# Designing a minibinder for a phage terminase small subunit

The target is the P27 family phage terminase small subunit from Coriobacteriia.

Target sequence: MPPTKPPGIARDAFKSAKWDELTQGRNFTMSDMPVLALLVQWYAVVQRCIDDMSDAGGQVAYQNDMGDLKALPQIGIMKQASAEIRQLNKQLGINDEAGRRPPLAARPSSSPS

Starting binder: SLEDAVEFIALQLGLSEDEVRKYLSRWVEKYKAESPKNKAYAEDPKNLEAVAYGLFGKIKKEVREDNQ

Structure prediction before any mutation:
């Protein structure tokens, strides 16, 4: 049974599209729904970081008064989001969708996601 | 680590890690060429993960253009 898209996700074009990508062609249960919702929210955080850095001129680092180069705060947030997304993908069993680890057991063919 | 950033970008964009490394290599060279500060930052191995995350938006845009 496919999980129902939460209203907060449905109202946001980016989150709605990401939910559709993650759920199309995959067999998730209703018990997976909170994890899927959280995963979508972390993807939205990543996109917000991308947009914020683009609005700031596409910089990766800034120079402080001592001349040291420091990563923009958005980099730290993206690193946290990356770790959270990795854990949630593992919980949902979609970590082999990118072809990183061969599956140990047979699984259904993926649809577009 | 840089490996974690590459894996993340690959997952986000539906690419292999080798494909991501090719895009990233080009964008790192562009980043270095923008200023001596960028060159110094990217040449320190401790900063490569940050550089990869920082260049992700540019890589994402290029990949979308390549898929048209």
């Amino acid at each position: 049974m496919p999980p129902t898209k939460p209203p907060g996700i449905a109202r946001d074009a980016f989150k709605s599209a990401k939910w559709d990508e993650l759920t199309q062609g995959r067999n998730f249960t209703m018990s997976d729904m909170p994890v899927l919702a959280l995963l979508v929210q972390w993807y939205a955080v990543v996109q917000r970081c991308i947009d914020d850095m683009s609005d700031a001129g596409g910089q990766v680092a800034y120079q402080n008064d001592m001349g040291d180069l420091k990563a923009l705060p958005q980099i730290g947030i993206m690193k946290q989001a990356s770790a959270e997304i990795r854990q949630l993908n593992k919980q949902l069993g979609i970590n082999d969708e990118a072809g990183r680890r061969p599956p140990l057991a047979a699984r259904p063919s993926s649809s577009p996601s | 680590s840089l490996e974690d950033a590459v894996e993340f970008i690959a997952l986000q964009l539906g690419l292999s890690e080798d494909e991501v490394r090719k895009y990233l290599s080009r964008w790192v060279e562009k980043y270095k060429a923008e200023s001596p500060k960028n060159k110094a930052y990217a040449e320190d191995p401790k900063n490569l993960e940050a550089v990869a995350y920082g260049l992700f938006g540019k890589i994402k845009k290029e990949v979308r253009e390549d898929n048209q």

All structures and all effects of sequence changes described here are computational predictions, not measurements.

## Helix 4 and the loop after helix 1

Q: True or false: compared with the template (the best design so far, here the starting binder), L15G changes predicted binding very little.

A: False; predicted binding deteriorates. Binder position 15 lies in the loop after helix 1, and neither leucine nor glycine holds a contact with the target there. Even so, the binder docks differently. Glycine removes the side chain and loosens the backbone, which may unsettle the arrangement of the binder's helices. L15 stays.

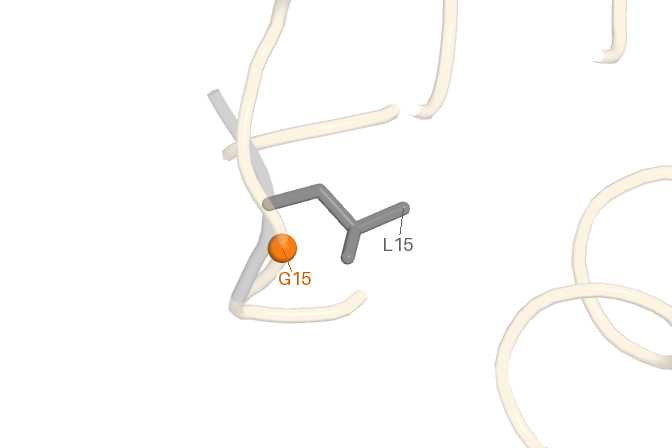
L15G, with the old binder overlaid on the new pose and no target residue near enough to draw; close-ups show the old side chain in gray, the new in orange and target residues in blue. Only one of the repeated predictions is pictured each time, with dashes for its possible hydrogen bonds; the text follows the consensus of the predictions, so the two can differ.

Q: What does R64E do to the binder's predicted affinity for the target?

A: Nothing meaningful; computed affinity holds steady. Position 64, on binder helix 4, has no regular partner on the target with either charge, which probably explains why the reversal is tolerated. The template keeps R64.

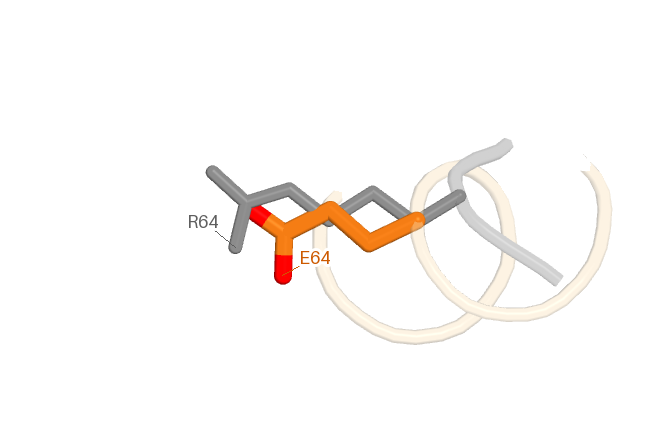
R64E, with no target residue close enough to show.

Q: Would you expect A50L to help this binder engage the target?

A: No, it is predicted to hinder engagement. On binder helix 4, A50 only grazes target V60, A71 and I75. With leucine the binder takes a different pose, in which L50 rests against target V45, R48 and C49. The original arrangement seems to leave too little room for the larger side chain, and alanine is retained.

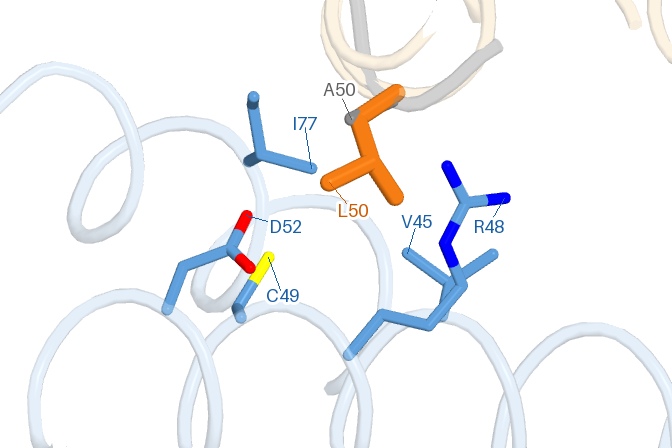
A50L beside target V45, R48 and C49, with the old binder overlaid on the new pose.

Q: Does F56L raise, lower or preserve predicted binding?

A: It raises predicted binding, and this variant becomes the template. F56, on binder helix 4, lies against target V46, I50 and M78; leucine keeps I50 and M78 but lets go of V46. Binder F8 also loses its contact with target I85, and binder Y53 its hydrogen bond to target S82. These losses do not explain the gain, though a smaller, more adaptable side chain may fit this hydrophobic patch more comfortably than a rigid ring.

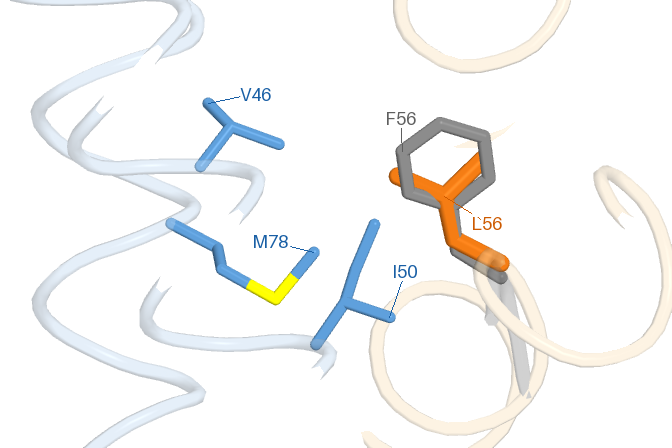
F56L with target V46, I50 and M78.

## Helix 1 and its neighbors

Q: How would you evaluate the effect of V6I on modelled affinity?

A: There is no discernible effect in the prediction. Neither valine nor isoleucine at this site on binder helix 1 consistently reaches the target, so the extra carbon adds no interface packing. V6 remains.

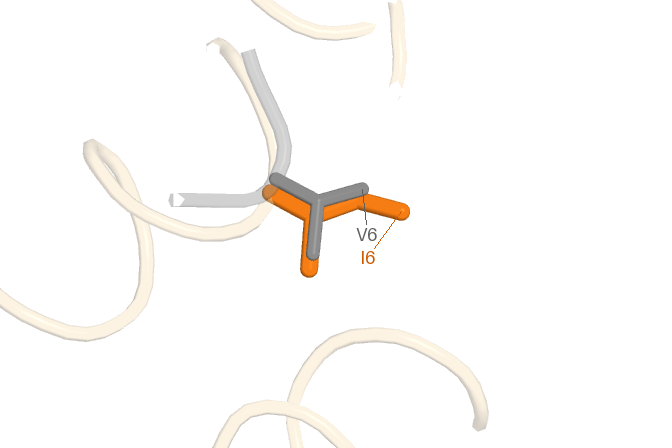
V6I, with no target residue within drawing range.

Q: True or false: compared with the template, Q12F changes predicted binding very little.

A: False; predicted binding improves. On binder helix 1, Q12 leans only on target Y43, whereas phenylalanine spans Y43, V46 and I50. Two earlier contacts also return: binder F8 against target I85, and the hydrogen bond from binder Y53 to target S82. A nonpolar ring plausibly covers this hydrophobic surface better than a polar amide does. The template now carries F56L+Q12F.

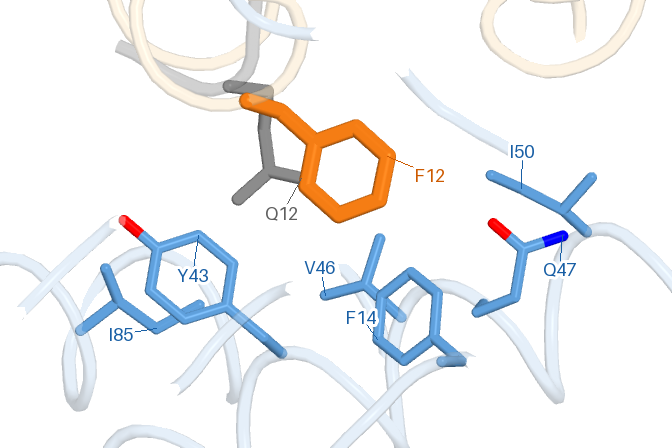
Q12F among target F14, Y43, V46, Q47, I50 and I85.

Q: What does L15R do to computed affinity?

A: It lowers computed affinity and is not kept. Like leucine, arginine in this binder loop finds no lasting target partner. Elsewhere, binder K37 and Y41 gain hydrogen bonds to the backbones of target G67 and A71, respectively, and Y41 meets target K70, while binder E49 stops packing against target K79. As with glycine, the cost may come from losing a hydrophobic side chain that supports the binder's own fold.

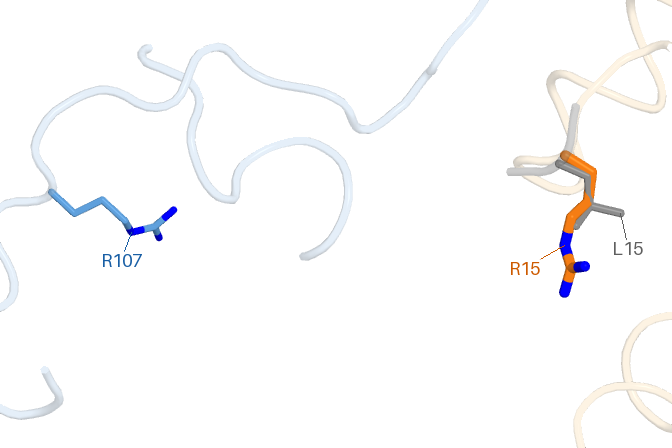
L15R with target R107.

Q: Would you expect F8Y to help the binder engage the target?

A: No, predicted engagement is far worse. Either ring on binder helix 1 sits against target V46, S82 and I85, but the variant loses a backbone hydrogen bond that binder D4 makes to target R86 in the template. Tyrosine adds only a hydroxyl. That polar group may be costly to bury in a largely nonpolar site, or may nudge the helix out of place. F8 stays.

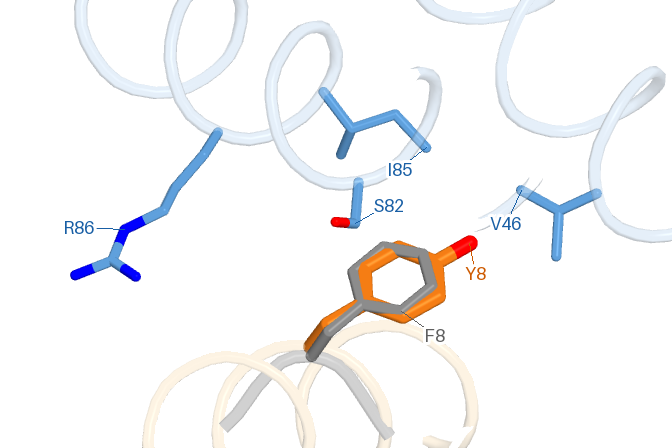
F8Y with target V46, S82, I85 and R86.

Q: Does S25A raise, lower or preserve modelled binding?

A: It preserves modelled binding. Position 25, on binder helix 2, forms no persistent target contact before or after the replacement. Alanine generally favors a helix more than serine does, but no benefit shows here, and S25 is retained.

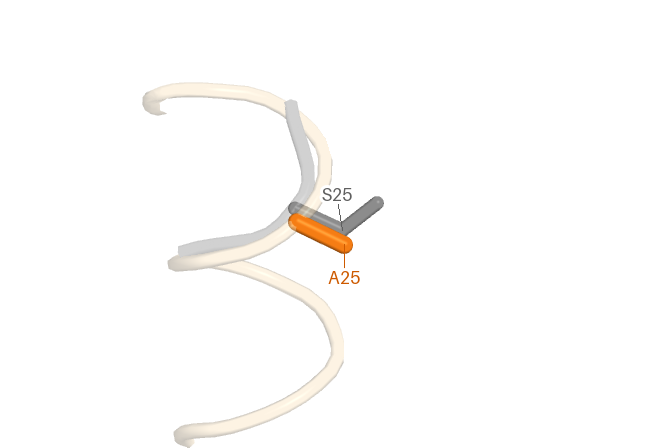
S25A, with no target residue near enough to appear.

## Helix 4 and the edges of the interface

Q: How would you assess the effect of Y53W on predicted affinity?

A: Predicted affinity shows no clear change. Y53, on binder helix 4, nestles against target I75, M78, K79 and S82 and forms a hydrogen bond to S82. Tryptophan covers the same residues without that bond, and binder L56 loses touch with target M78. The hydrogen bond therefore appears dispensable, but the bigger ring brings no advantage. The template keeps Y53.

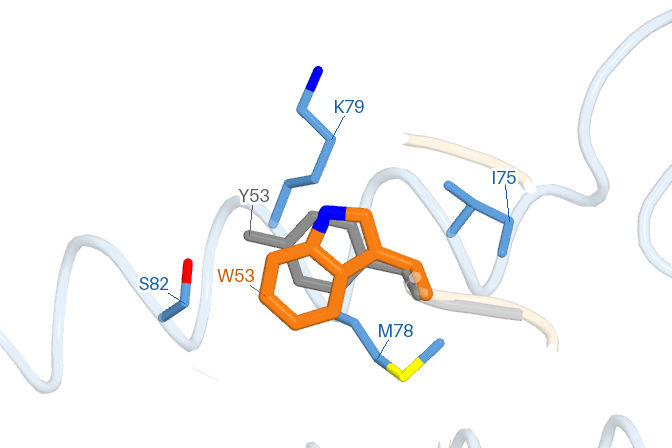
Y53W with target I75, M78, K79 and S82.

Q: True or false: compared with the template, K60L changes computed binding very little.

A: True, so K60 stays. On binder helix 4, the lysine's hydrogen bond to target Q47 gives way to leucine packing against target I50. Binder F12 picks up target Q47, and binder K37 and Y41 form hydrogen bonds to the target backbone at G67 and A71. Meanwhile, packing is lost between binder Y53 and target S82, and between binder L56 and target M78. The gains and losses may simply cancel.

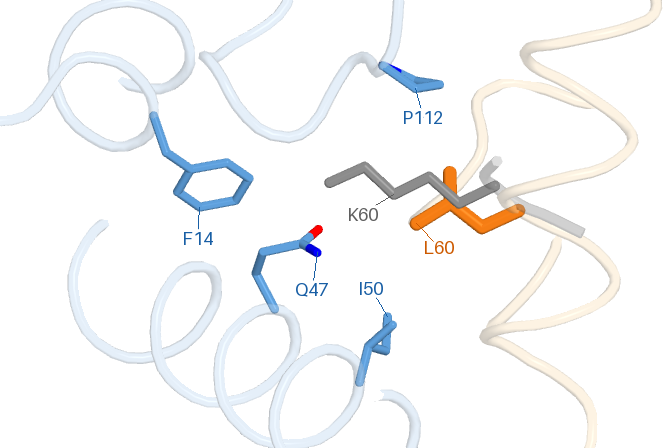
K60L with target F14, Q47, I50 and P112.

Q: What does L15F do to the binder's expected affinity?

A: It lowers expected affinity and is set aside. Where leucine has no stable target contact, F15 makes a hydrogen bond to target G99, although this joins the two backbones and does not involve the ring. Hydrophobic character alone seems insufficient in this binder loop; a broad, rigid ring may fit poorly into the space leucine occupies.

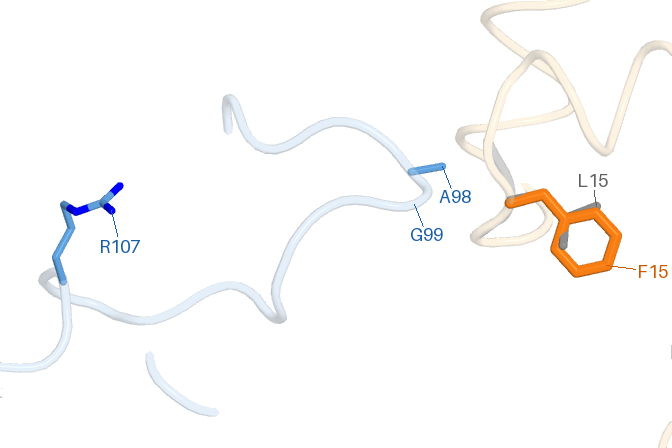
L15F with target A98, G99 and R107.

Q: Would you expect Y31K to help the binder engage the target?

A: No, it hinders modelled engagement. Y31, on binder helix 2, rests on target V60. Lysine keeps that contact and adds a hydrogen bond to the backbone of target G58, but the pose shifts. Binder K37 now bonds to the backbone of target G67, and binder Y41 and L55 meet target K70 and V60, respectively. Despite these additions, a flexible charged chain may cover V60 less well than an aromatic face. Y31 is retained.

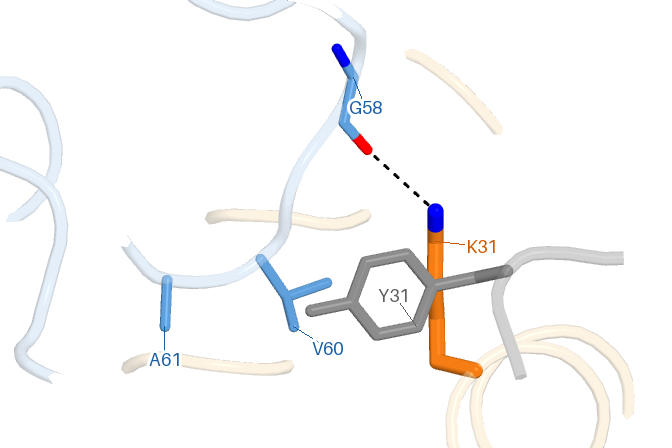
Y31K with target G58, V60 and A61.

Q: Does E62S raise, lower or preserve predicted binding?

A: It preserves predicted binding. Neither side chain at this site on binder helix 4 reliably touches the target. Binder L55 gains contact with target V60, while binder K37 and L56 part from target L69 and M78, respectively. These rearrangements have no evident net effect, and the template is unchanged.

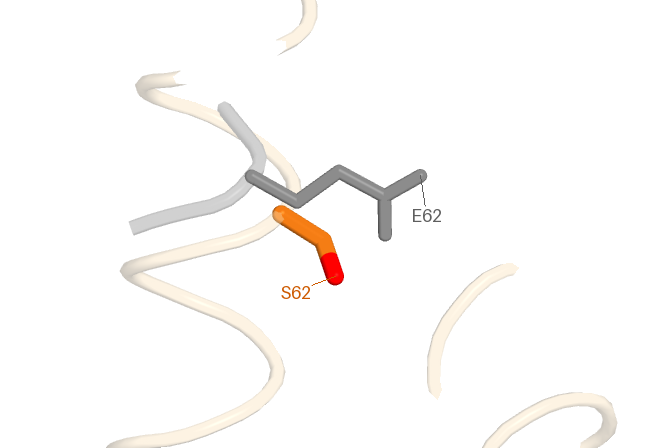
E62S, with no target residue close enough to draw.

## The first loop and helix 4 revisited

Q: How would you evaluate the effect of L15M on computed affinity?

A: There is no discernible effect on computed affinity, and L15 stays. Leucine has no regular target partner, and methionine merely brushes target G99. Methionine is nonpolar, flexible and close to leucine in size. Since glycine, arginine and phenylalanine all fare worse, this binder loop probably needs a medium-sized hydrophobic side chain for its own packing.

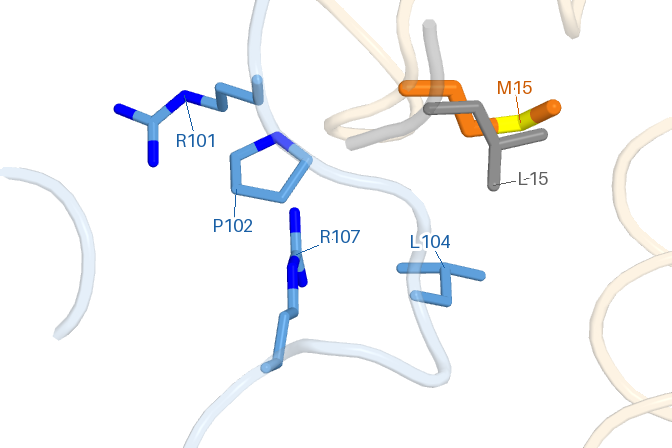
L15M with target R101, P102, L104 and R107.

Q: True or false: compared with the template, R64P changes predicted binding very little.

A: False; predicted binding deteriorates, and R64 is kept. Neither residue maintains a target contact, so the interface offers no direct explanation. Glutamate is tolerated here, which points to the backbone rather than the lost positive charge. Proline lacks the amide hydrogen that helical bonding requires and may bend or fray the end of binder helix 4.

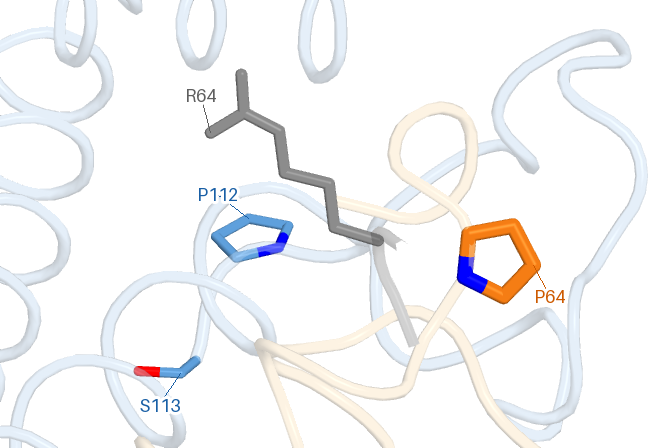
R64P with target P112 and S113.

Q: What does G14Y do to modelled affinity?

A: Nothing meaningful; modelled affinity holds steady. G14, in the loop after binder helix 1, has no consistent target contact. Tyrosine lies against target E21 and R101 and forms a hydrogen bond to E21, while binder K37 loses target L69. Contacts with these charged, probably exposed side chains may be worth little when water competes for them. The replacement is not carried forward.

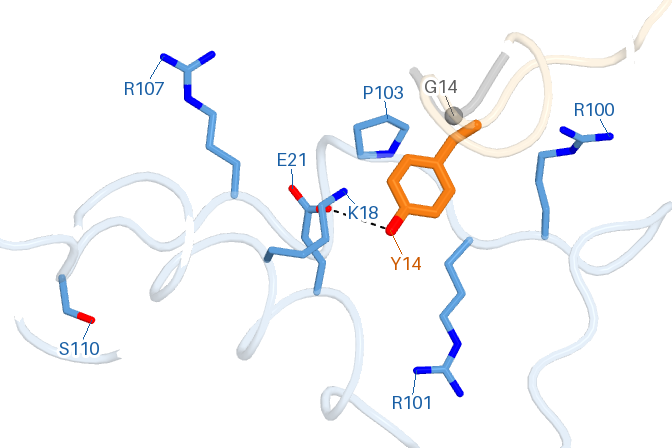
G14Y with nearby target residues, including K18, E21, R100 and R101.

Q: Would you expect Y53L to help this binder engage the target?

A: No, predicted engagement seems unaffected. Leucine on binder helix 4 keeps tyrosine's contacts with target I75 and K79 but gives up M78 and S82, including the hydrogen bond. Binder K37 trades packing on target L69 for a hydrogen bond to the G67 backbone, and binder Y41 gains contact with target K70 and a hydrogen bond to the A71 backbone. Together with Y53W, this suggests that several sizeable hydrophobic side chains can serve here, though the gains elsewhere may be compensating. Y53 stays.

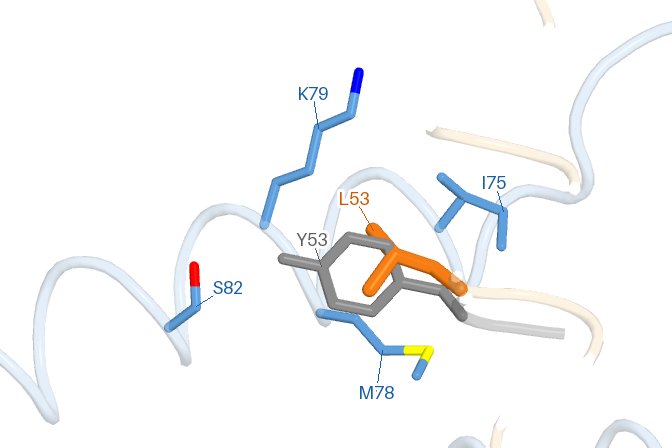
Y53L with target I75, M78, K79 and S82.

## The whole interface

The best design overall is Q12F+F56L. It is predicted to bind far better than the starting binder, and its interface is modelled with confidence.

Final binder: SLEDAVEFIALFLGLSEDEVRKYLSRWVEKYKAESPKNKAYAEDPKNLEAVAYGLLGKIKKEVREDNQ

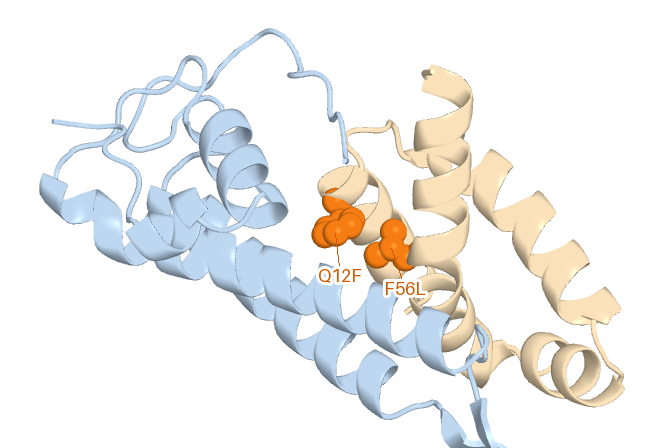
The final complex, with the target in pale blue, the binder in pale orange and the side chains of Q12F+F56L as orange spheres.

The predictions favor a binder that covers the target's hydrophobic helical surface with well-fitted nonpolar side chains from helices 1 and 4. They favor phenylalanine at binder position 8, against target V46, S82 and I85; phenylalanine over glutamine at 12, against target Y43, V46 and I50; and leucine over phenylalanine at 56, against target I50 and M78. Binder position 53, facing target I75 and K79, accepts tyrosine, tryptophan or leucine.

Around this core, tyrosine is favored over lysine at binder position 31, beside target V60, while position 60 can offer either a lysine for target Q47 or a leucine for target I50. Binder D4 meets target R86, binder E49 forms a salt bridge with target K79, and binder K37 and Y41 rest on target L69, but no variant tests what those positions require.

The predictions argue above all against adding a hydroxyl to binder F8. They also disfavor leucine in place of the small alanine at binder position 50, proline at 64, and glycine, arginine or phenylalanine at 15, where leucine or methionine serves. Extra hydrogen bonds at the rim bring no reliable gain; the computed improvements come from replacements in the hydrophobic core of the interface.